# A nanobody against a dinitrogenase iron-molybdenum cofactor biosynthesis domain-containing protein

A phenylalanine at the end of a helix marks this site on the target, a dinitrogenase iron-molybdenum cofactor biosynthesis domain-containing protein from a Cyclobacteriaceae bacterium. Around it lie a short loop and several acidic residues. All structures and changes in binding here are computed predictions, with nothing measured at the bench.

Target sequence: MKIAITSQNQRTVSGHAGRATRFVVFEVENGNVQSKSLIEVDKENTLHEFFHNPRVPGKMHPALEVDVMVTGSMGPGFVHHMAEFGIEPVMTDETDLDMVVQKYVDGTLNRLQPSAHHHHDHHH

Starting nanobody: QVQLVQSGGGLVQAGGSLRLSCAASVRYLAGYSVGWYRQAPGKQRELVADISRLGSANYADSGKGRFTISRDNAKNTVYLQMNRLKPEDTAVYYCHAKNRLLPSDQAWGQGTQVTVSS

The two are predicted to dock like this:
């Protein structure tokens, strides 16, 4: 299982998932961290840019090759796109990257939820 | 809903090879697990191979060691490479895609005939 966390400083969780340029990726097996890696993209190559520009054949955003996307904040459009790619979106107020992974695996991670439901049937 | 278009079937002599393609036209296939199934006349549809979103593949015994499933998410396509084909491989082949998080979001391809002559 691959867990990506938006983290501009690589120590704490950052917000604005669609505009993030850095993702720390944890590979977890049987509840244990196997590896940790960095995905870094230019600000012209954020997930926001990927979703809002005409898709270029033969190109896939590297942050989409994960199972879980954890961030401090994200919008409803981003949540919809995560579902299209089969990626579980998680918004949290936990700040420490290792604690995010530990609590996600344990099922104790605090999850921030909007009061309104997201509408995955809203297509443009 | 995902919509799938298949290509690559046809007639081949025993011992030959074919590559089947399954392309999505309206959604990102990267969000889907994909399986190849086949149905011979008078038989039930059976799984041949499947591949997870991230590329973990599984094979049925009937094609193990001869068939390879692969995906190219950037091209929105899944492939089934079939080598050392036998007359017993003659069937209509179907791809099936299912979204991991949205179980009602699934579809079958239209099917393609594979015929292996002796």
């Amino acid at each position: 299982m691959k867990i990506a966390i938006t983290s501009q400083n690589q120590r704490t969780v950052s917000g604005h998932a669609g505009r993030a340029t850095r993702f720390v990726v944890f590979e977890v097996e049987n509840g244990n961290v196997q590896s940790k890696s960095l995905i870094e993209v230019d600000k012209e190559n954020t997930l926001h840019e990927f979703f809002h520009n005409p898709r270029v054949p033969g190109k896939m955003h590297p942050a989409l090759e994960v199972d879980v996307m954890v961030t401090g904040s994200m919008g409803p459009g981003f949540v919809h796109h995560m579902a299209e790619f089969g990626i579980e979106p998680v918004m949290t107020d936990e700040t420490d990257l290792d604690m995010v992974v530990q609590k996600y695996v344990d099922g104790t991670l605090n999850r921030l939820q909007p009061s309104a439901h997201h509408h995955h049937d809203h297509h443009h | 809903q995902v919509q799938l278009v298949q290509s690559g079937g046809g007639l081949v002599q025993a011992g030959g090879s074919l590559r089947l393609s399954c392309a999505a036209s309206v959604r990102y296939l990267a969000g889907y697990s994909v399986g190849w199934y086949r149905q011979a006349p008078g038989k039930q549809r059976e799984l041949v191979a499947d591949i997870s979103r991230l590329g973990s593949a599984n094979y049925a015994d009937s094609g193990k060691g001869r068939f390879t499933i692969s995906r190219d998410n950037a091209k929105n396509t899944v492939y089934l490479q079939m080598n050392r084909l036998k007359p017993e491989d003659t069937a209509v082949y179907y791809c099936h895609a299912k979204n991991r998080l949205l179980p009602s979001d699934q579809a079958w391809g239209q099917g393609t005939q594979v015929t292996v002559s002796s």

Numbering runs sequentially along each chain, with no antibody scheme. At the start, the nanobody's Tyr28 and Ala30 in CDR1 rest against target Phe85. Arg53 in CDR2 pairs with target Asp67, while CDR3 follows the target from Ala83 to Ile87. Each trial is compared with the parent, meaning the best design so far.

## CDR1 and CDR3 around the helix end

Trial 1 makes Y28R, and predicted affinity decreases. Tyr28 lies against target Arg55 and Phe85, whereas the arginine keeps Phe85 and trades Arg55 for Phe50. A positive charge may be unwelcome so near Arg55. The starting design remains the parent.

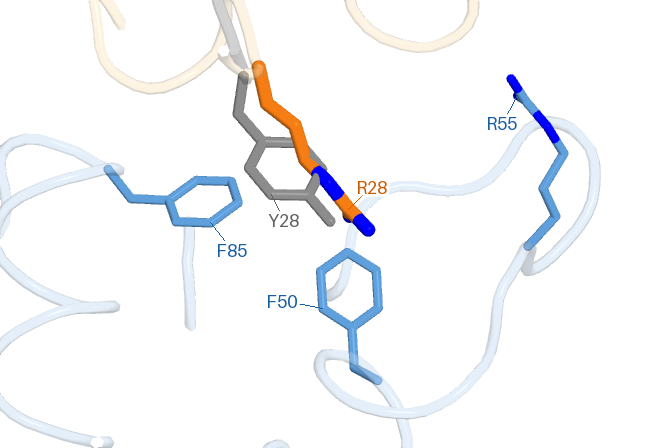
Y28R beside Phe50, Arg55 and Phe85, with the old side chain gray, the new one orange and target residues blue. In every panel, a dashed line is a polar contact in that particular model; the description keeps to bonds found in a majority of the models.

Trial 2, R100Y, gives a poorer predicted binder and is dropped. Arg100 hydrogen-bonds to the backbone of target Asp67 and Gly86, and with tyrosine the nanobody cannot be placed reliably. A phenol probably cannot replace a guanidinium group, which can donate to several carbonyls at once.

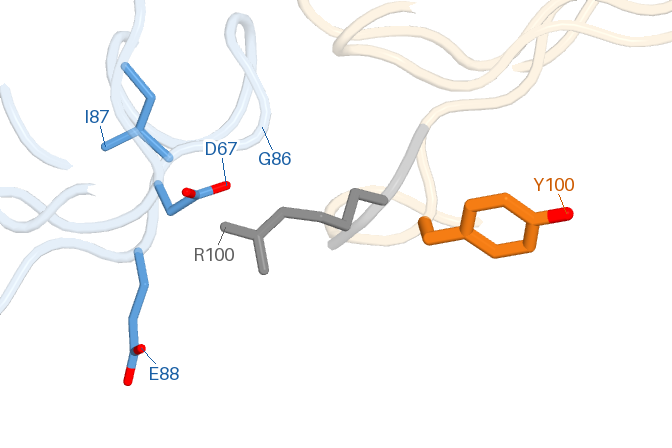
R100Y with target Asp67, Gly86, Ile87 and Glu88.

In trial 3, A30M is predicted to improve binding. Alanine reaches only target Phe85, but methionine also touches Met60, Leu64 and Glu65. Its flexible, nonpolar chain appears to fill a largely hydrophobic recess beside the ring. Met30 is carried forward.

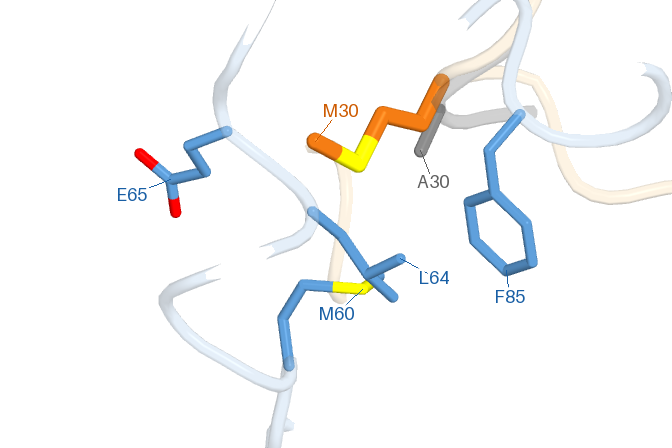
A30M among target Met60, Leu64, Glu65 and Phe85.

Trial 4 combines Y28I/R100N/L101Y and is strongly disfavored by the calculation. In the parent, these positions contact target Arg55 and Phe85, the Asp67 and Gly86 backbone, and Gly86 and Ile87, respectively. The variant has no dependable pose and is discarded. Asparagine may be too short to replace Arg100, but the substitutions cannot be judged separately.

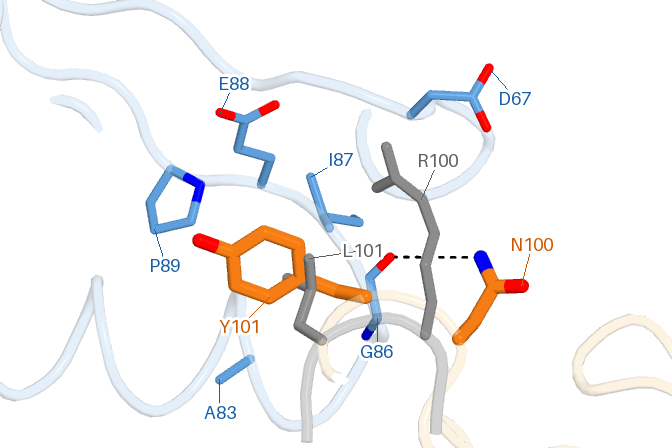
L101Y and R100N near target Asp67, Ala83 and Gly86 through Pro89.

With L101F in trial 5, predicted affinity increases. Leucine covers target Gly86 and Ile87, and phenylalanine extends this to Ala83 and Glu88. A flat ring plausibly suits the backbone that a glycine leaves exposed. The gain comes even though the nanobody's Arg53 loses its salt bridge and Arg100 its backbone hydrogen bonds in this model. Phe101 joins the parent.

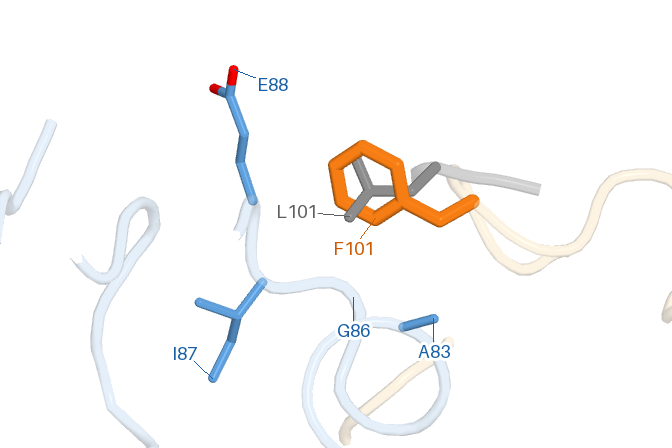
L101F against target Ala83, Gly86, Ile87 and Glu88.

Trial 6, Y28Q/N99Y/L102N, is expected to be a stronger binder and becomes the parent. Position 28 goes from touching target Phe50, Arg55 and Phe85 to touching Glu84 and Phe85. Tyr99 keeps the hydrogen bond that Asn99 makes to the target's Ala83 backbone, but not the one to Glu84. Asn102 gives up the leucine's contacts with both residues.

Elsewhere, the nanobody's Arg53 regains its salt bridge to target Asp67, Arg100 again bonds to that residue's backbone, and framework Ala74 meets target Lys59. Arg53 also loses a bond to the target's Leu64 backbone, and Phe101 leaves Ala83. Better seating of the arginines could explain the gain, though no single substitution can take the credit.

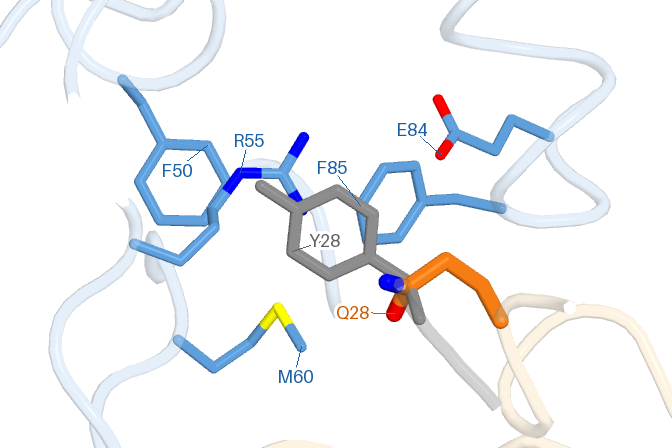
Y28Q with target Phe50, Arg55, Met60, Glu84 and Phe85.

## CDR2 and CDR3 on either side of target Gly86

Trial 7 introduces R53Y/L54H/F101S, a much poorer predicted binder that is not kept. The parent's Arg53 bonds to the backbone of target Val66, Phe85 and Gly86 and pairs with Asp67. Its Leu54 touches target Glu65 and Val66, and its Phe101 covers Gly86 through Glu88. With all of these replaced, no trustworthy complex emerges, and the blame cannot be apportioned.

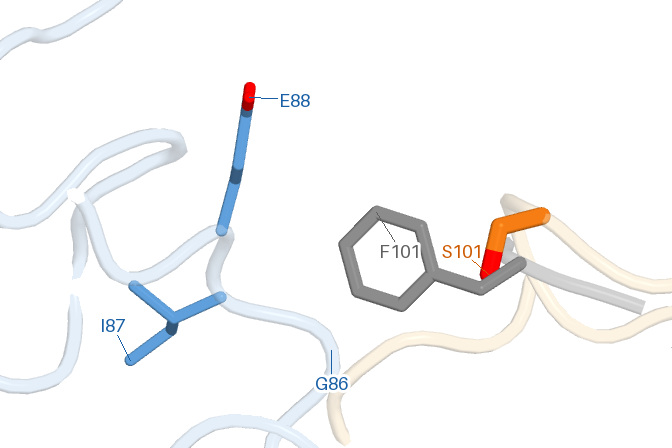
F101S laid onto the parent's pose, by target Gly86, Ile87 and Glu88.

## CDR1 beside target Phe85

Trial 8 tests M30D, and predicted affinity decreases sharply. Methionine sits among target Met60, Leu64, Glu65 and Phe85, while the aspartate variant finds no convincing placement. The likely cost is burying a short, charged group among nonpolar side chains and next to another acid. Met30 stays.

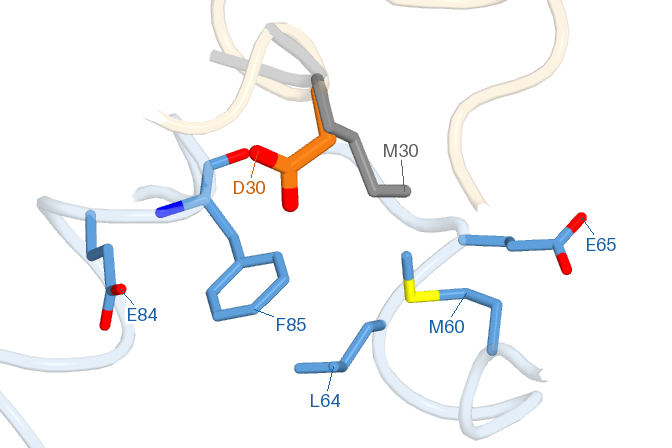
M30D laid onto the parent's pose, among target Met60, Leu64, Glu65 and Phe85.

G31H, in trial 9, is predicted to impair binding severely. The nanobody's Gly31 only grazes target Glu84, Phe85 and Gly86, yet histidine leaves the binding mode uncertain. Sparse contacts need not mean spare room, and glycine may be what lets the loop approach so closely. The parent is unchanged.

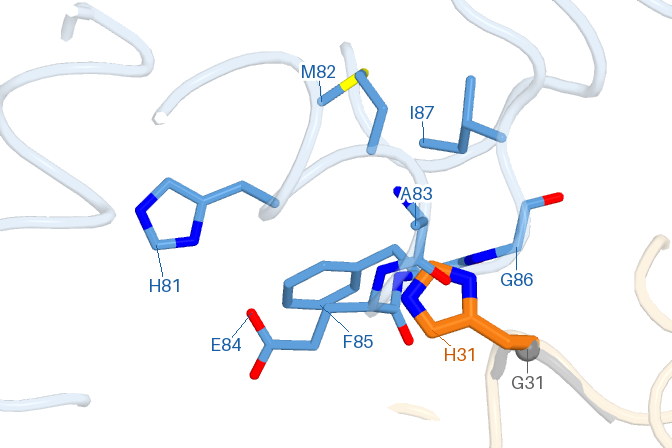
G31H laid onto the parent's pose, beside target His81 through Ile87.

## The CDRs around target Asp67 and Gly86

For trial 10, G31S/R53Y/F101S is expected to be a far weaker binder and is set aside. It adds a side chain where Gly31 skims the target helix, removes the Arg53 network around target Asp67, and takes the ring off target Gly86 through Glu88. Any of these could account for the lack of a reliable pose.

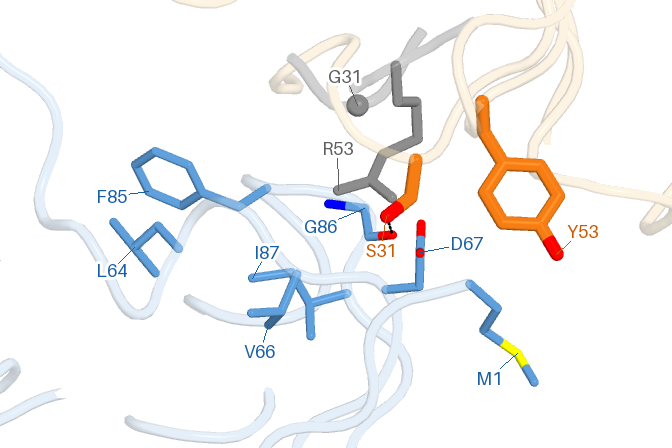
R53Y and G31S with target Val66, Asp67, Phe85 and Gly86.

Trial 11 makes Q28Y/L29I/R100K, and predicted affinity falls steeply. Tyr28 touches target Glu84 and Phe85 just as glutamine does, and neither residue at position 29 holds a steady contact. Lys100 retains the arginine's hydrogen bonds to the target's Asp67 and Gly86 backbone and even adds a salt bridge to Asp67. The contacts do not explain this loss, and the parent stands.

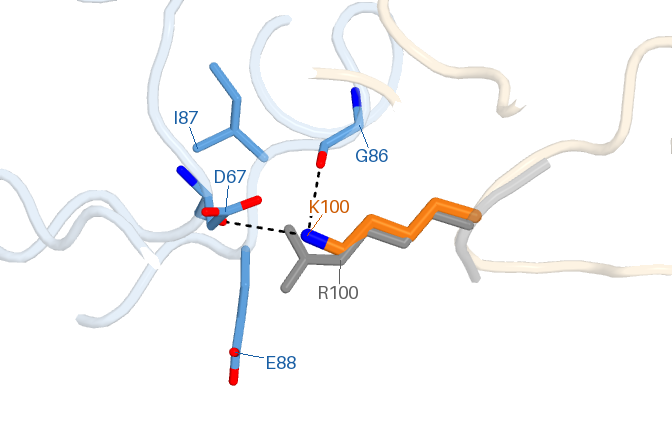
R100K near target Asp67, Gly86, Ile87 and Glu88.

In trial 12, G31N/R100L/F101Y is heavily disfavored by the calculation and goes no further. There is no credible pose to inspect. Leucine cannot supply the arginine's side-chain hydrogen bonds to target Asp67 and Gly86, asparagine may crowd the helix end, and tyrosine adds a hydroxyl to the ring lying over target Gly86 through Glu88. Their individual effects are unknown.

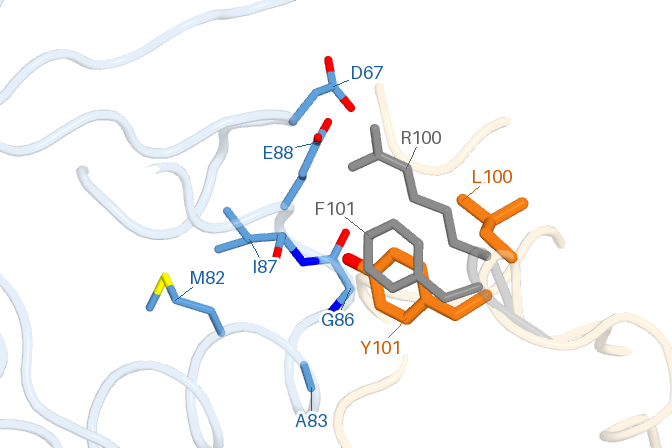
F101Y and R100L laid onto the parent's pose, near target Asp67, Ala83 and Gly86 through Glu88.

Trial 13 takes R53Y alone and yields a much poorer predicted binder. Arginine offers both a charge for target Asp67 and donors for the Val66, Phe85 and Gly86 backbone. Tyrosine presumably cannot do both jobs, and the complex is no longer modelled with confidence. This substitution could by itself account for trials 7 and 10, although that does not clear its companions. Arg53 is retained.

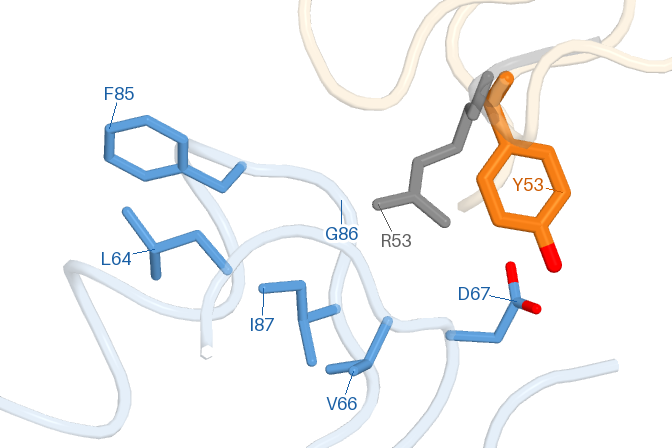
R53Y laid onto the parent's pose, with target Val66, Asp67, Phe85 and Gly86.

## CDR3 and CDR1 along target Ala83 to Glu88

With Y99L in trial 14, predicted affinity decreases greatly. Tyr99 hydrogen-bonds to the backbone of target Ala83, and the leucine variant has no well-defined placement. Both asparagine and tyrosine make that bond, which suggests that a polar side chain matters here. Leucine is not adopted.

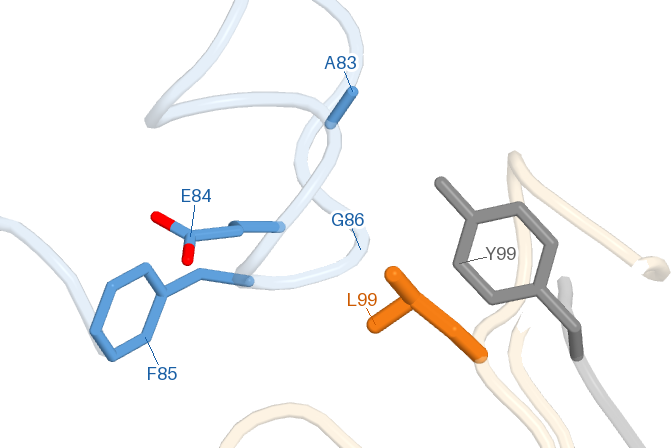
Y99L beside target Ala83, Glu84, Phe85 and Gly86.

Trial 15, Y99V, is predicted to impair binding badly. Valine loses the bond to target Ala83 and makes no lasting contact of its own. The nanobody shifts, so that Gln28 leaves target Phe85 and Met30 leaves target Met60 and Leu64, while Arg100 gains a salt bridge to target Glu88. Position 99 may therefore help orient the whole interface. Tyr99 stays.

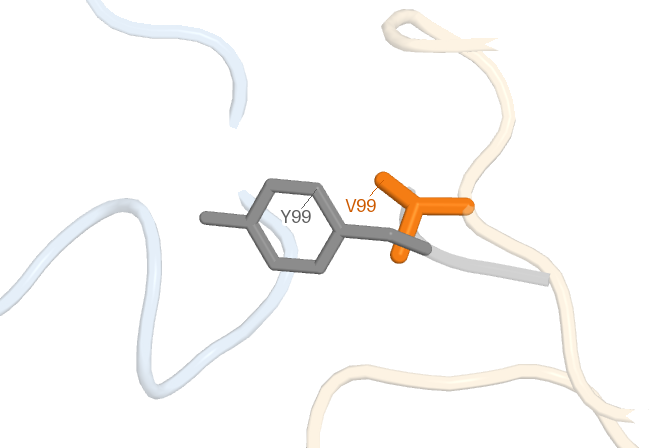
Y99V with the parent laid onto the new pose and no target residue close enough to draw.

In trial 16, G31D is expected to give a far weaker binder. The glycine's light touch on target Glu84 through Gly86 gives way to an unreliable pose. Repulsion from Glu84 may contribute, but histidine also fares badly here, so crowding is the simpler shared explanation. Gly31 remains.

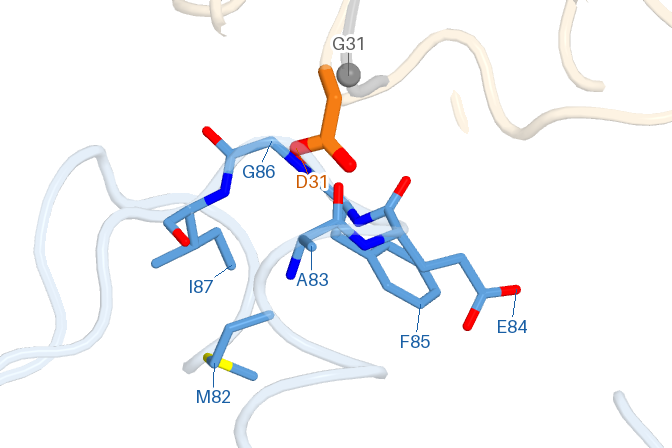
G31D laid onto the parent's pose, beside target Met82 through Ile87.

Trial 17 makes F101I, which the calculation strongly disfavors. Phenylalanine spreads over target Gly86, Ile87 and Glu88, whereas isoleucine produces no secure binding mode. Since leucine is accommodated in earlier designs, the problem may be branching near the backbone as well as loss of the ring. Phe101 is kept.

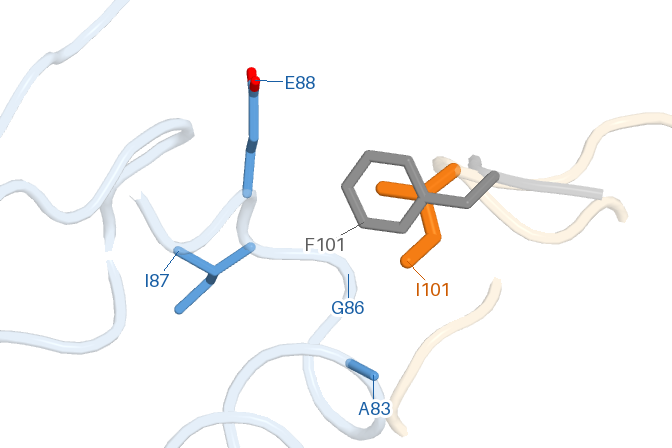
F101I with target Ala83, Gly86, Ile87 and Glu88.

## The whole interface

The best design is the one from trial 6, carrying Y28Q/A30M/N99Y/L101F/L102N relative to the start. It is a far better predicted binder than the starting nanobody, with a confidently modelled interface.

Final sequence: QVQLVQSGGGLVQAGGSLRLSCAASVRQLMGYSVGWYRQAPGKQRELVADISRLGSANYADSGKGRFTISRDNAKNTVYLQMNRLKPEDTAVYYCHAKYRFNPSDQAWGQGTQVTVSS

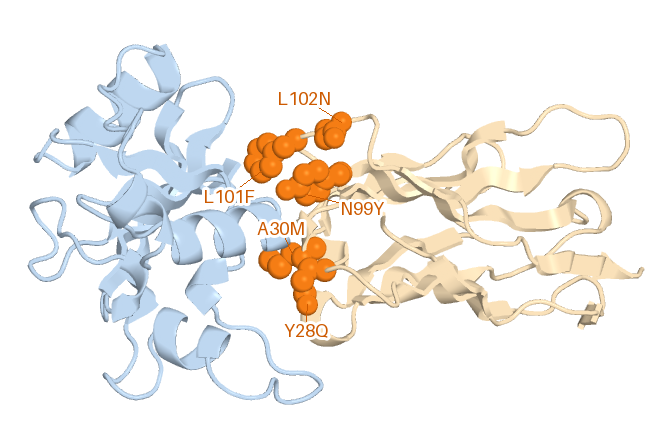
The final complex, with the target pale blue, the nanobody pale orange and side chains that differ from the start as orange spheres.

The predictions favor a binder that combines hydrogen bonds to exposed target backbone with well-fitted nonpolar contacts. On the nanobody, that means arginines at 53 and 100 directed at target Asp67 and the backbone around Gly86, and a hydrogen-bonding residue such as tyrosine at 99 for target Ala83. Methionine at 30 suits the recess beside target Phe85, and phenylalanine at 101 suits the surface from Gly86 to Glu88. Position 31 is best left as glycine. Gln28 and Asn102 are supported only as part of a combination, and the contacts of Leu54 and Ala74 are never tested in isolation.

The predictions disfavor arginine at 28, aspartate at 30, histidine or aspartate at 31, tyrosine at 53 or 100, leucine or valine at 99, and isoleucine at 101. A new salt bridge to this acidic surface is not enough to raise predicted affinity, as trials 11 and 15 show.